Redesigning a nanobody against a DUF293 domain protein

The target was a DUF293 domain protein, possibly just one domain of a longer chain. The site was a mostly helical surface near its N-terminus, where acidic side chains lay beside small polar and hydrophobic ones.

Target sequence: MELTDRQTDVLECIVSHYQSEESPISGDDIADAVGCHPGTVRSDLQGLSALDLVEGITGPKGGYKPTAEAYRALDDQSRDGTADLTLAHDYARTDVTVTEIDFTAVNHPEQCRARVAFADSIDEFGTGDPILVGPTPKTALVVGGEIEAIDHEANELELDVGRLEAPLTS

Starting nanobody: QVQLAESGGGLVQPGGSLRLSCSASGGNTYFYVRGWYRQAPGKQRELVASIFNVKGSKTNYADSVKGRFTISRDNVEKRVYLEMNNLKPEDTAVYYCNAQSVRRSYWGQGTQVTVSS

Co-folded model of the target and the binder:
């Protein structure tokens, strides 16, 4: 699937808004965010909707939200540099490949921890940084949290997991 | 691909003001968050200010610059600005423009700001 630069900008706007605000974004707000005329954005949204990448939500709090396929479409647009999505600093993606996610403390009343291994250098990451890992290929699992520790020798980091998402069927 | 270019750095006396500008060109130019970071000699790079590309224009500032620095954006021109007022010697650093999307983070080459008598 190949998107134009403007279609990609609109889709990224919708995805990042939904990840941050957990609500649909209006066409006018998209136009403001991407710096384009509302008519241009409306045309882009029609195309994205036809590709099943966005869903229109009617009503006073309506707008556009991403579909599960939106995440794959954005990943395909950047596939030259990555196999998995990693985000840092308020959802910024990095060009690193995750090789393993291992949950190390999930049945603790105050903690949920994961160890994440990478194929590429993680020198750019720091403790306390927010990170999202995923979606994973088979189950579309997304793991979000703050970096608690970094093991440069093993090229691994440990997350204090605060968000764990996978597709729902109901 | 996407290129970020900083401008507006230089030498200024304590109490002075500077305005940094960062332009974005090439590729996809939508960014969910734009920011300024700085790195002083012998120190780690730190966030100075960030601005989210959402309704209401959420901003964050390092405690050391609150009330003195103001970040703003222009989505049509693809620019982000840092207004720096009442500059202090501890503000001396290389300032880096940063732009983030869901897919990647981008960095400028940096511009030197020196606050000295």
């Amino acid at each position: 699937m190949e998107l134009t630069d403007r279609q990609t900008d609109v889709l990224e706007c919708i995805v990042s808004h939904y990840q941050s605000e957990e609500s649909p974004i209006s066409g006018d707000d998209i136009a403001d965010a991407v710096g384009c005329h509302p008519g241009t954005v409306r045309s882009d949204l029609q195309g994205l909707s036809a590709l099943d990448l966005v869903e229109g939500i009617t009503g006073p709090k309506g707008g556009y939200k991403p579909t599960a396929e939106a995440y794959r479409a954005l990943d395909d647009q950047s596939r030259d540099g990555t196999a998995d999505l990693t985000l840092a600093h308020d959802y910024a993606r990095t060009d690193v490949t995750v090789t393993e996610i291992d949950f190390t403390a999930v049945n603790h009343p105050e903690q949920c921890r994961a160890r994440v291994a990478f194929a590429d250098s993680i020198d750019e990451f720091g403790t306390g940084d927010p990170i999202l890992v995923g979606p994973t290929p088979k189950t579309a699992l997304v793991v979000g949290g703050e970096i608690e520790a970094i093991d440069h020798e093993a090229n691994e980091l440990e997350l204090d997991v605060g968000r764990l998402e996978a597709p729902l069927t109901s | 691909q996407v290129q970020l270019a900083e401008s507006g750095g230089g030498l200024v006396q304590p109490g002075g003001s500077l305005r940094l500008s960062c332009s974005a060109s090439g590729g996809n130019t939508y960014f969910y968050v734009r920011g300024w970071y700085r790195q002083a000699p012998g120190k780690q790079r730190e966030l100075v200010a960030s601005i989210f590309n959402v309704k209401g224009s959420k901003t964050n500032y390092a405690d050391s610059v609150k009330g003195r620095f103001t970040i703003s954006r222009d989505n049509v021109e693809k620019r982000v600005y840092l207004e720096m007022n009442n500059l202090k010697p501890e503000d001396t650093a290389v300032y880096y423009c940063n732009a983030q999307s869901v897919r990647r983070s981008y960095w400028g080459q940096g511009t030197q700001v020196t606050v000295s008598s």

Nothing was tested at the bench: the structures and all effects on binding were computed. Residues are numbered sequentially along each chain, without an antibody numbering scheme.

At the start, the nanobody's Tyr30, in the CDR1 loop, lay against target Asp9, Glu12, Cys13, Ala33 and Val34. In CDR3, Val102 touched target Ser16, and Arg103 formed a salt bridge with target Glu12. CDR2 and the framework also made contacts, including hydrogen bonds to the target's backbone around Ala33. In each round, a script made substitutions in the best design so far, called the template.

1. Val33 to Asn, Ser101 to Tyr and Val102 to Ile together came out behind in the prediction. Val102 had hydrogen-bonded to target Glu12 through its backbone, while Ser101 only grazed the target and Val33 had no lasting contact. The variant could not be placed reliably, so crowding by the larger CDR3 side chains was only one possible cause. The starting design remained the template.

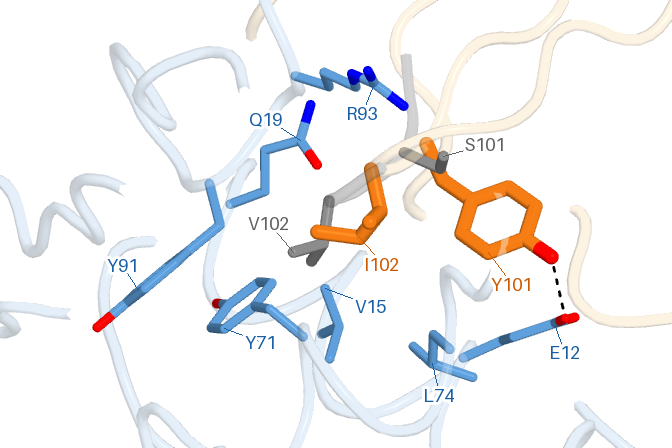
Val102 to Ile and Ser101 to Tyr near target Glu12, Val15 and Tyr91, with old side chains gray, new ones orange and target residues blue. In every panel, a dashed line is a polar contact in that particular model; some don't hold up in repeat predictions, and the text doesn't count them.

2. With Asn28 to Ser and Asn53 to Ala, the modelled interaction got stronger. The shorter Ser28 kept the contact with target Thr8 and the hydrogen bond to Asp9, but lost the bond to Asp5's backbone. Ala53, in CDR2, gave up a hydrogen bond to the backbone of target Ala33. The pose shifted and shed other contacts, including binder Lys58's salt bridge with target Glu21. These losses did not explain the gain, but both substitutions were carried forward.

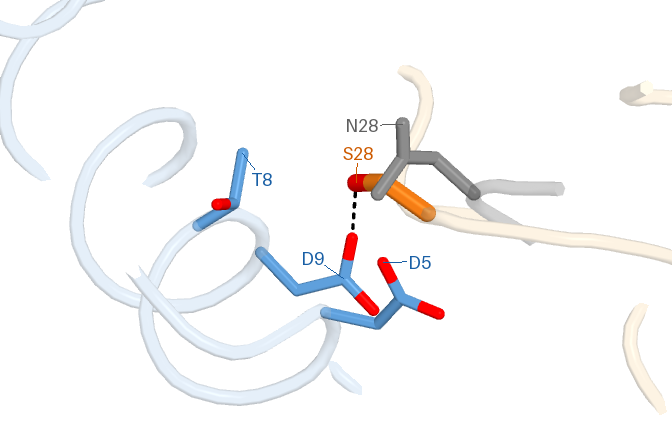
Asn28 to Ser beside target Asp5, Thr8 and Asp9.

3. Ser28 to Asn, paired with Gln100 to Glu, gave a predicted loss and was dropped. In CDR3, Gln100 had rested on target Ala92 and hydrogen-bonded to the backbone of target Arg93. An added negative charge may have suited this acidic target poorly, but no dependable pose emerged, and the reversal at 28 could also have been responsible.

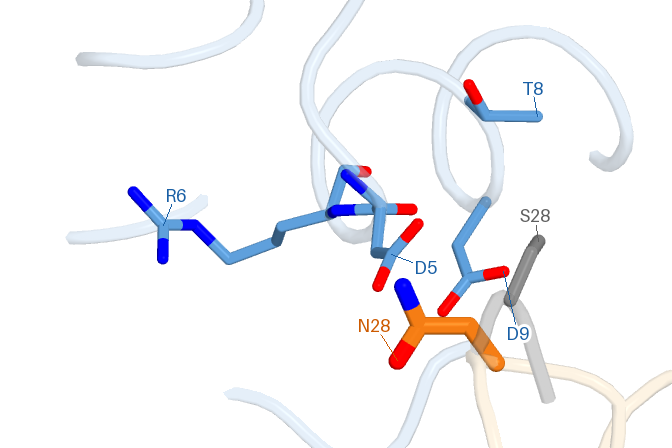
Ser28 to Asn, laid onto the template's pose, near target Asp5, Thr8 and Asp9.

4. Thr29 to Asn, Gln100 to Tyr and Val102 to Met made the modelled interaction much weaker. In the template, Thr29's backbone bonded to target Asp9, and Val102 fitted against target Glu12, Val15 and Ser16. A long methionine or a bulky tyrosine might have disturbed CDR3's fit, though the variant's placement was too uncertain to tell. None was kept.

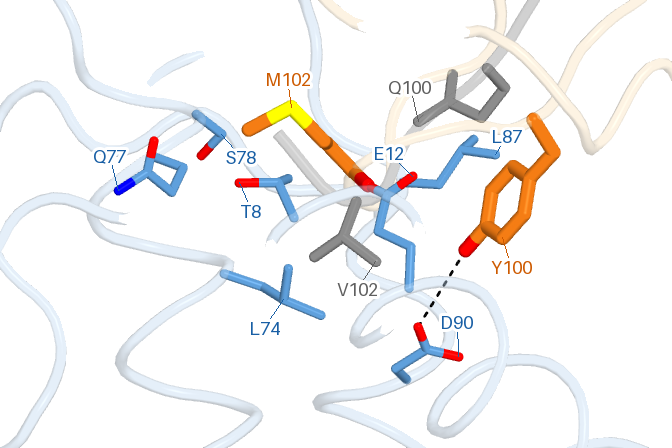
Val102 to Met and Gln100 to Tyr with target Glu12, Leu74, Leu87 and Asp90.

5. Gly27 to Asn with Phe52 to Tyr left the prediction about level, and the template stood. Position 27 only brushed target Asp5 with either residue. Phe52 had leaned on target Tyr91, whereas Tyr52 found no lasting partner in the shifted pose, suggesting that this aromatic contact mattered little.

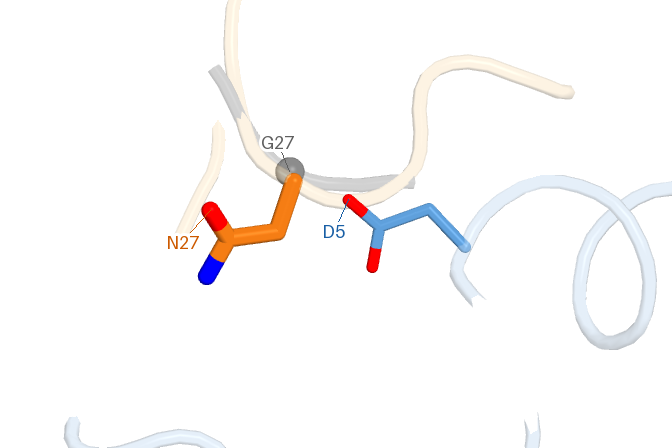
Gly27 to Asn near target Asp5, with the old binder laid onto the new pose.

6. For Tyr30 to Phe, Val54 to Phe and Ser105 to Ile, the predicted effect was positive, and all entered the template. The pose shifted, yet Phe30 kept the tyrosine's contacts, and Ile105 had no regular partner. The clearest change was in CDR2: Val54 had reached only target Ile25, while Phe54 also covered Ser16, His17 and Ala33. The broad ring probably buried more of this patch, although the round did not isolate it.

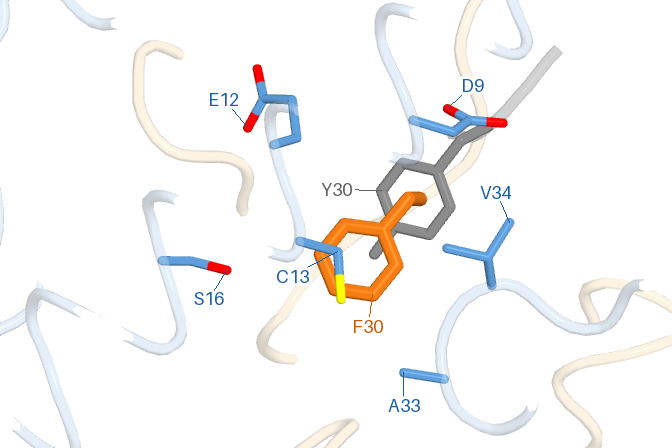
Tyr30 to Phe among target Asp9, Glu12, Cys13, Ser16, Ala33 and Val34.

7. Arg34 to Met, made alone, came out ahead in the prediction and was kept. Neither side chain at this CDR1 position stayed in touch with the target, so direct contacts offered no explanation. The pose moved, and exchanging a charged residue for a hydrophobic one may have altered how the nanobody supported its loops.

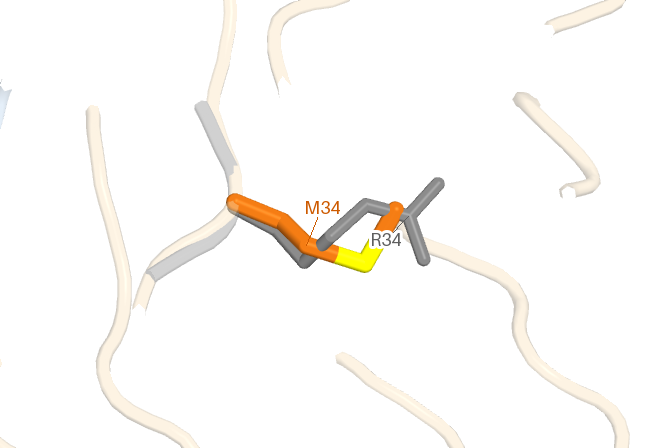
Arg34 to Met, with the old binder laid onto the new pose and no target residue close enough to draw.

8. Changing binder Val33 to Glu brought a predicted gain. Valine had skimmed target Tyr91, and glutamate made no persistent contact after the pose adjusted. With no new salt bridge or hydrogen bond to the target, the benefit was presumably indirect. Glu33 joined the template.

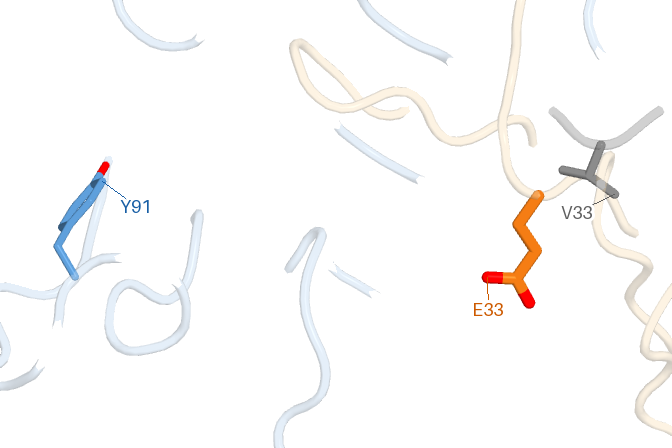
Val33 to Glu near target Tyr91.

9. Gly27 to Tyr and Phe54 to Asn fell far behind in the prediction and were discarded. Tyr27 settled against target Asp5, but Asn54 only grazed target His17 and Ala33, leaving most of the phenylalanine's patch uncovered. As the pose shifted, binder Arg103 also lost its backbone hydrogen bond to target Glu12.

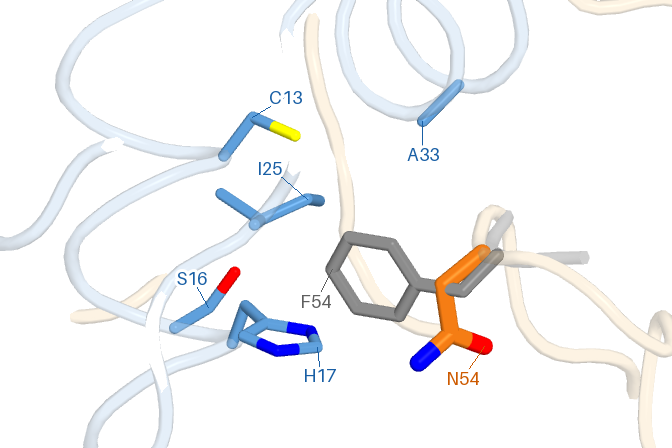
Phe54 to Asn with target Cys13, Ser16, His17, Ile25 and Ala33.

10. Phe54 to Asn by itself weakened the modelled interaction, so Phe54 stayed. The small polar amide made only glancing contact with target Glu21 and Ala33, supporting the idea that this position needed a broad nonpolar surface. The loss was smaller than in round 9, which implied that Tyr27 had added to the damage there despite its new contact.

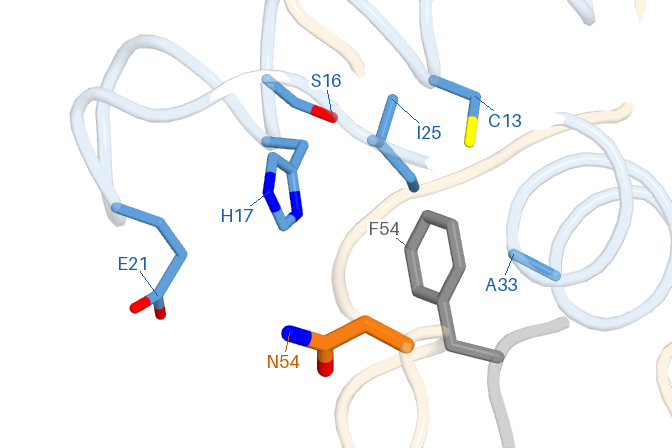
Phe54 to Asn with target His17, Glu21, Ile25 and Ala33.

11. The predicted effect of Phe30 to Lys was strongly negative. The ring had lain across target Cys13, Ala33 and Val34, as well as Asp9 and Glu12. Those acids might seem to invite a lysine, but the variant found no trustworthy pose. A flexible, charged chain probably could not replace the ring's flat hydrophobic face, and the template kept Phe30.

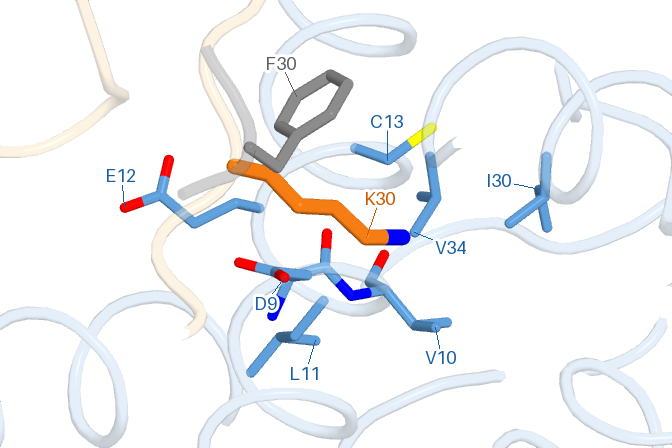
Phe30 to Lys, laid onto the template's pose, near target Asp9, Glu12, Cys13 and Val34.

12. Phe52 to Ser with Gln100 to Arg proved superior by the score, and both were adopted. Neither position held a consistent target contact in the template or the variant. The pose shifted, however, and binder Phe54 now reached target Cys13 too. Better seating of that ring, or added positive charge near an acidic target, may have helped, but the two substitutions could not be separated.

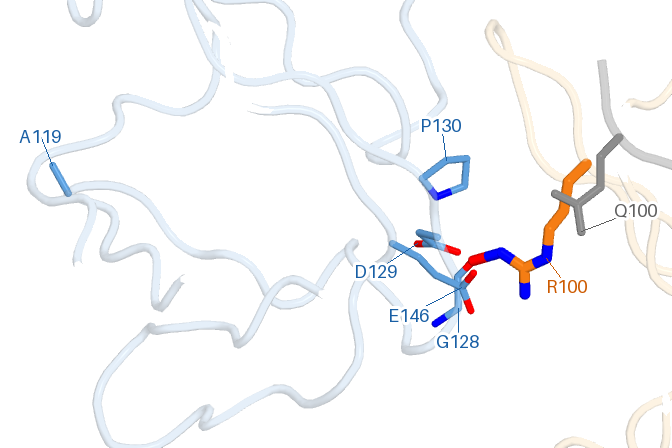
Gln100 to Arg with target Asp129, Pro130 and Glu146.

13. Tyr32 to Leu, Phe54 to Val and Arg103 to Lys produced a large predicted loss. Leu32 still touched target Ser16, but Val54 scarcely reached the patch that the ring had covered. Arg103 had bonded to target Glu12 through both backbone and side chain while lying against Leu74 and Gln77. In the shifted pose, Lys103 paired with target Asp75 instead, so keeping the charge did not preserve the partner. The template was unchanged.

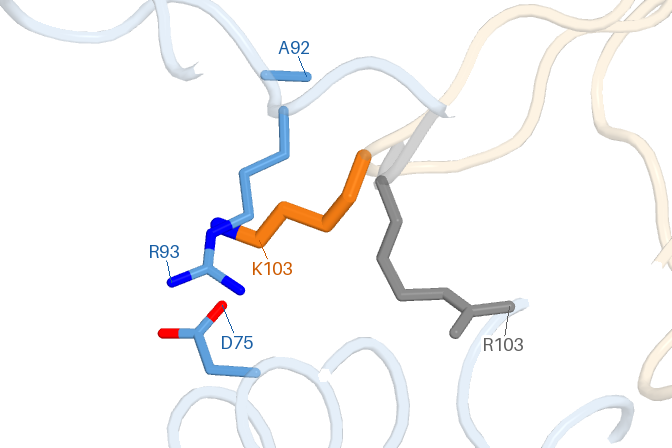
Arg103 to Lys near target Asp75, Ala92 and Arg93, with the old binder laid onto the new pose.

14. Phe54 to Ile was inferior by the score and was set aside. Isoleucine retained contact with target Cys13, His17 and Ile25 but missed Ser16 and Ala33, so hydrophobic character without the ring's breadth seemed insufficient. The accompanying shift also brought binder Arg104 close to target Arg93, a potentially repulsive pairing.

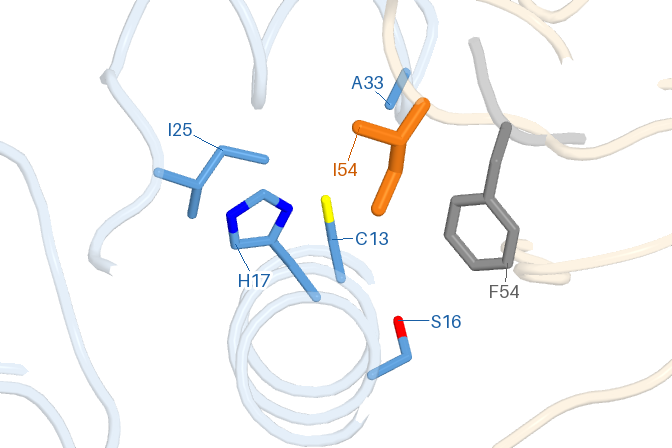
Phe54 to Ile with target Cys13, Ser16, His17, Ile25 and Ala33.

15. After Gly27 to Phe, Phe30 to Arg and Ser101 to Asp, the modelled interaction became far weaker, and none was retained. Gly27 and Ser101 had been marginal to the interface, whereas Phe30 was central. No reliable pose was available to assign blame, but the result echoed round 11, where another positive side chain had replaced that ring.

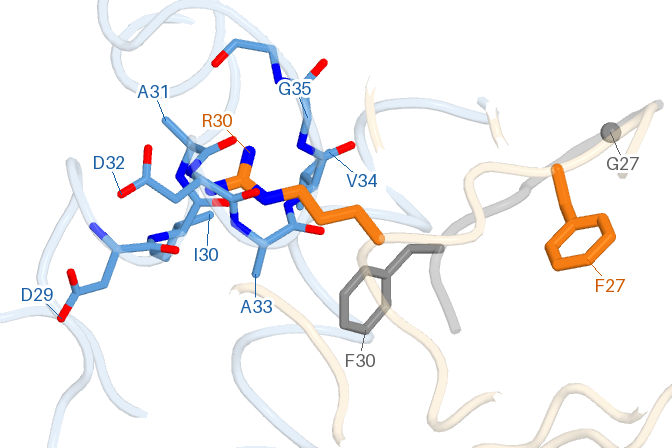
Phe30 to Arg and Gly27 to Phe, laid onto the template's pose, with target Asp32, Ala33, Val34 and Gly35.

16. Tyr32 to Met and Val102 to His came out behind in the prediction. Met32 maintained contact with target Ser16, and His102 added a hydrogen bond to target Glu12 and reached Tyr71. Yet the pose shifted, binder Arg103 lost its salt bridge and backbone bond to Glu12, and Phe54 slipped off target Cys13. Histidine may have competed with arginine for the same acid. Neither substitution was kept.

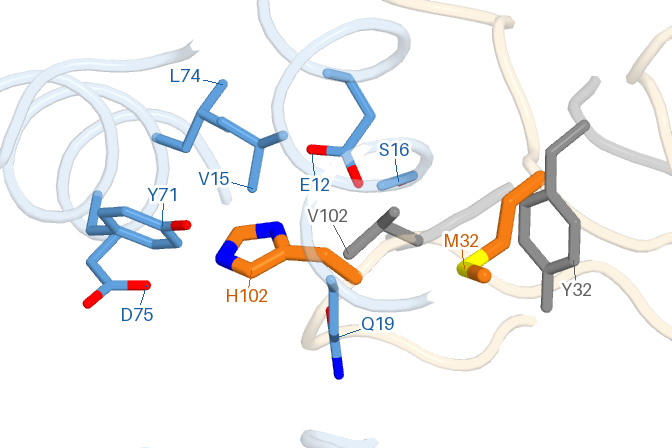
Val102 to His and Tyr32 to Met near target Glu12, Val15, Ser16 and Tyr71.

17. Tyr32 to Phe caused a large predicted loss and was rejected. Only a hydroxyl was removed from this CDR1 residue, yet the contact with target Ser16 disappeared and the nanobody took a different pose. The contacts did not explain why: Tyr32 had shown no hydrogen bond to the target, and leucine and methionine had both reached Ser16 without a hydroxyl.

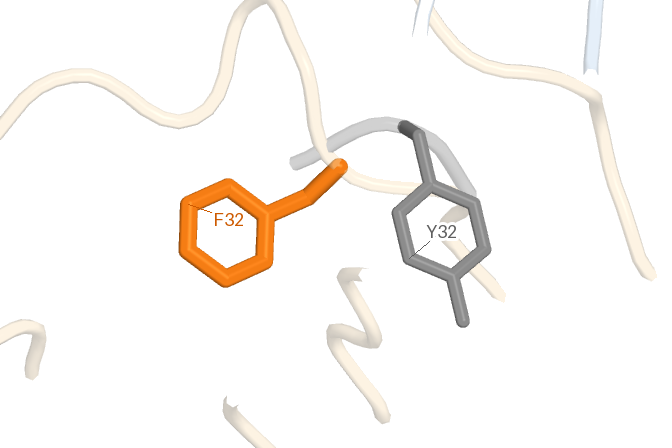
Tyr32 to Phe, with the old binder laid onto the new pose and no target residue close enough to draw.

The best design was the template from round 12, which finished far ahead of the start in the prediction, with a confidently modelled interface. It carried Asn28 to Ser, Tyr30 to Phe, Val33 to Glu, Arg34 to Met, Phe52 to Ser, Asn53 to Ala, Val54 to Phe, Gln100 to Arg and Ser105 to Ile.

Final nanobody: QVQLAESGGGLVQPGGSLRLSCSASGGSTFFYEMGWYRQAPGKQRELVASISAFKGSKTNYADSVKGRFTISRDNVEKRVYLEMNNLKPEDTAVYYCNARSVRRIYWGQGTQVTVSS

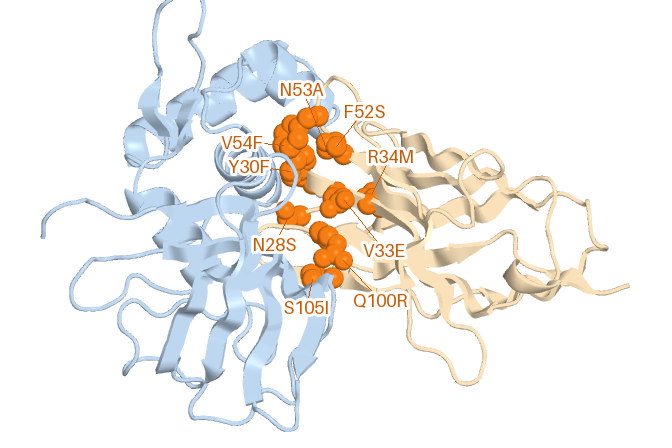
The final complex, with the target pale blue, the binder pale orange and side chains that differ from the start as orange spheres.

Against this target, the predictions favored aromatic rings at binder positions 30 and 54. Phe30 covered target Cys13, Ala33 and Val34 beside Asp9 and Glu12, while Phe54 spanned target Cys13, Ser16, His17, Ile25 and Ala33. Polar contacts surrounded them. Binder Ser28 and the backbone at 29 and 30 held target Asp9, a compact Val102 and a charged Arg103 engaged target Glu12, and Tyr32 rested on target Ser16. Framework Asn75, Val76 and Lys78 met target Asp32 through Gly35, though they were never varied.

The predictions disfavored a positive charge at binder position 30, smaller side chains at 54, phenylalanine at 32, and combinations that enlarged residue 102 or drew residue 103 away from target Glu12. They also rewarded Glu33 and Met34, which made no lasting target contact, so positions beside the interface deserved attention too.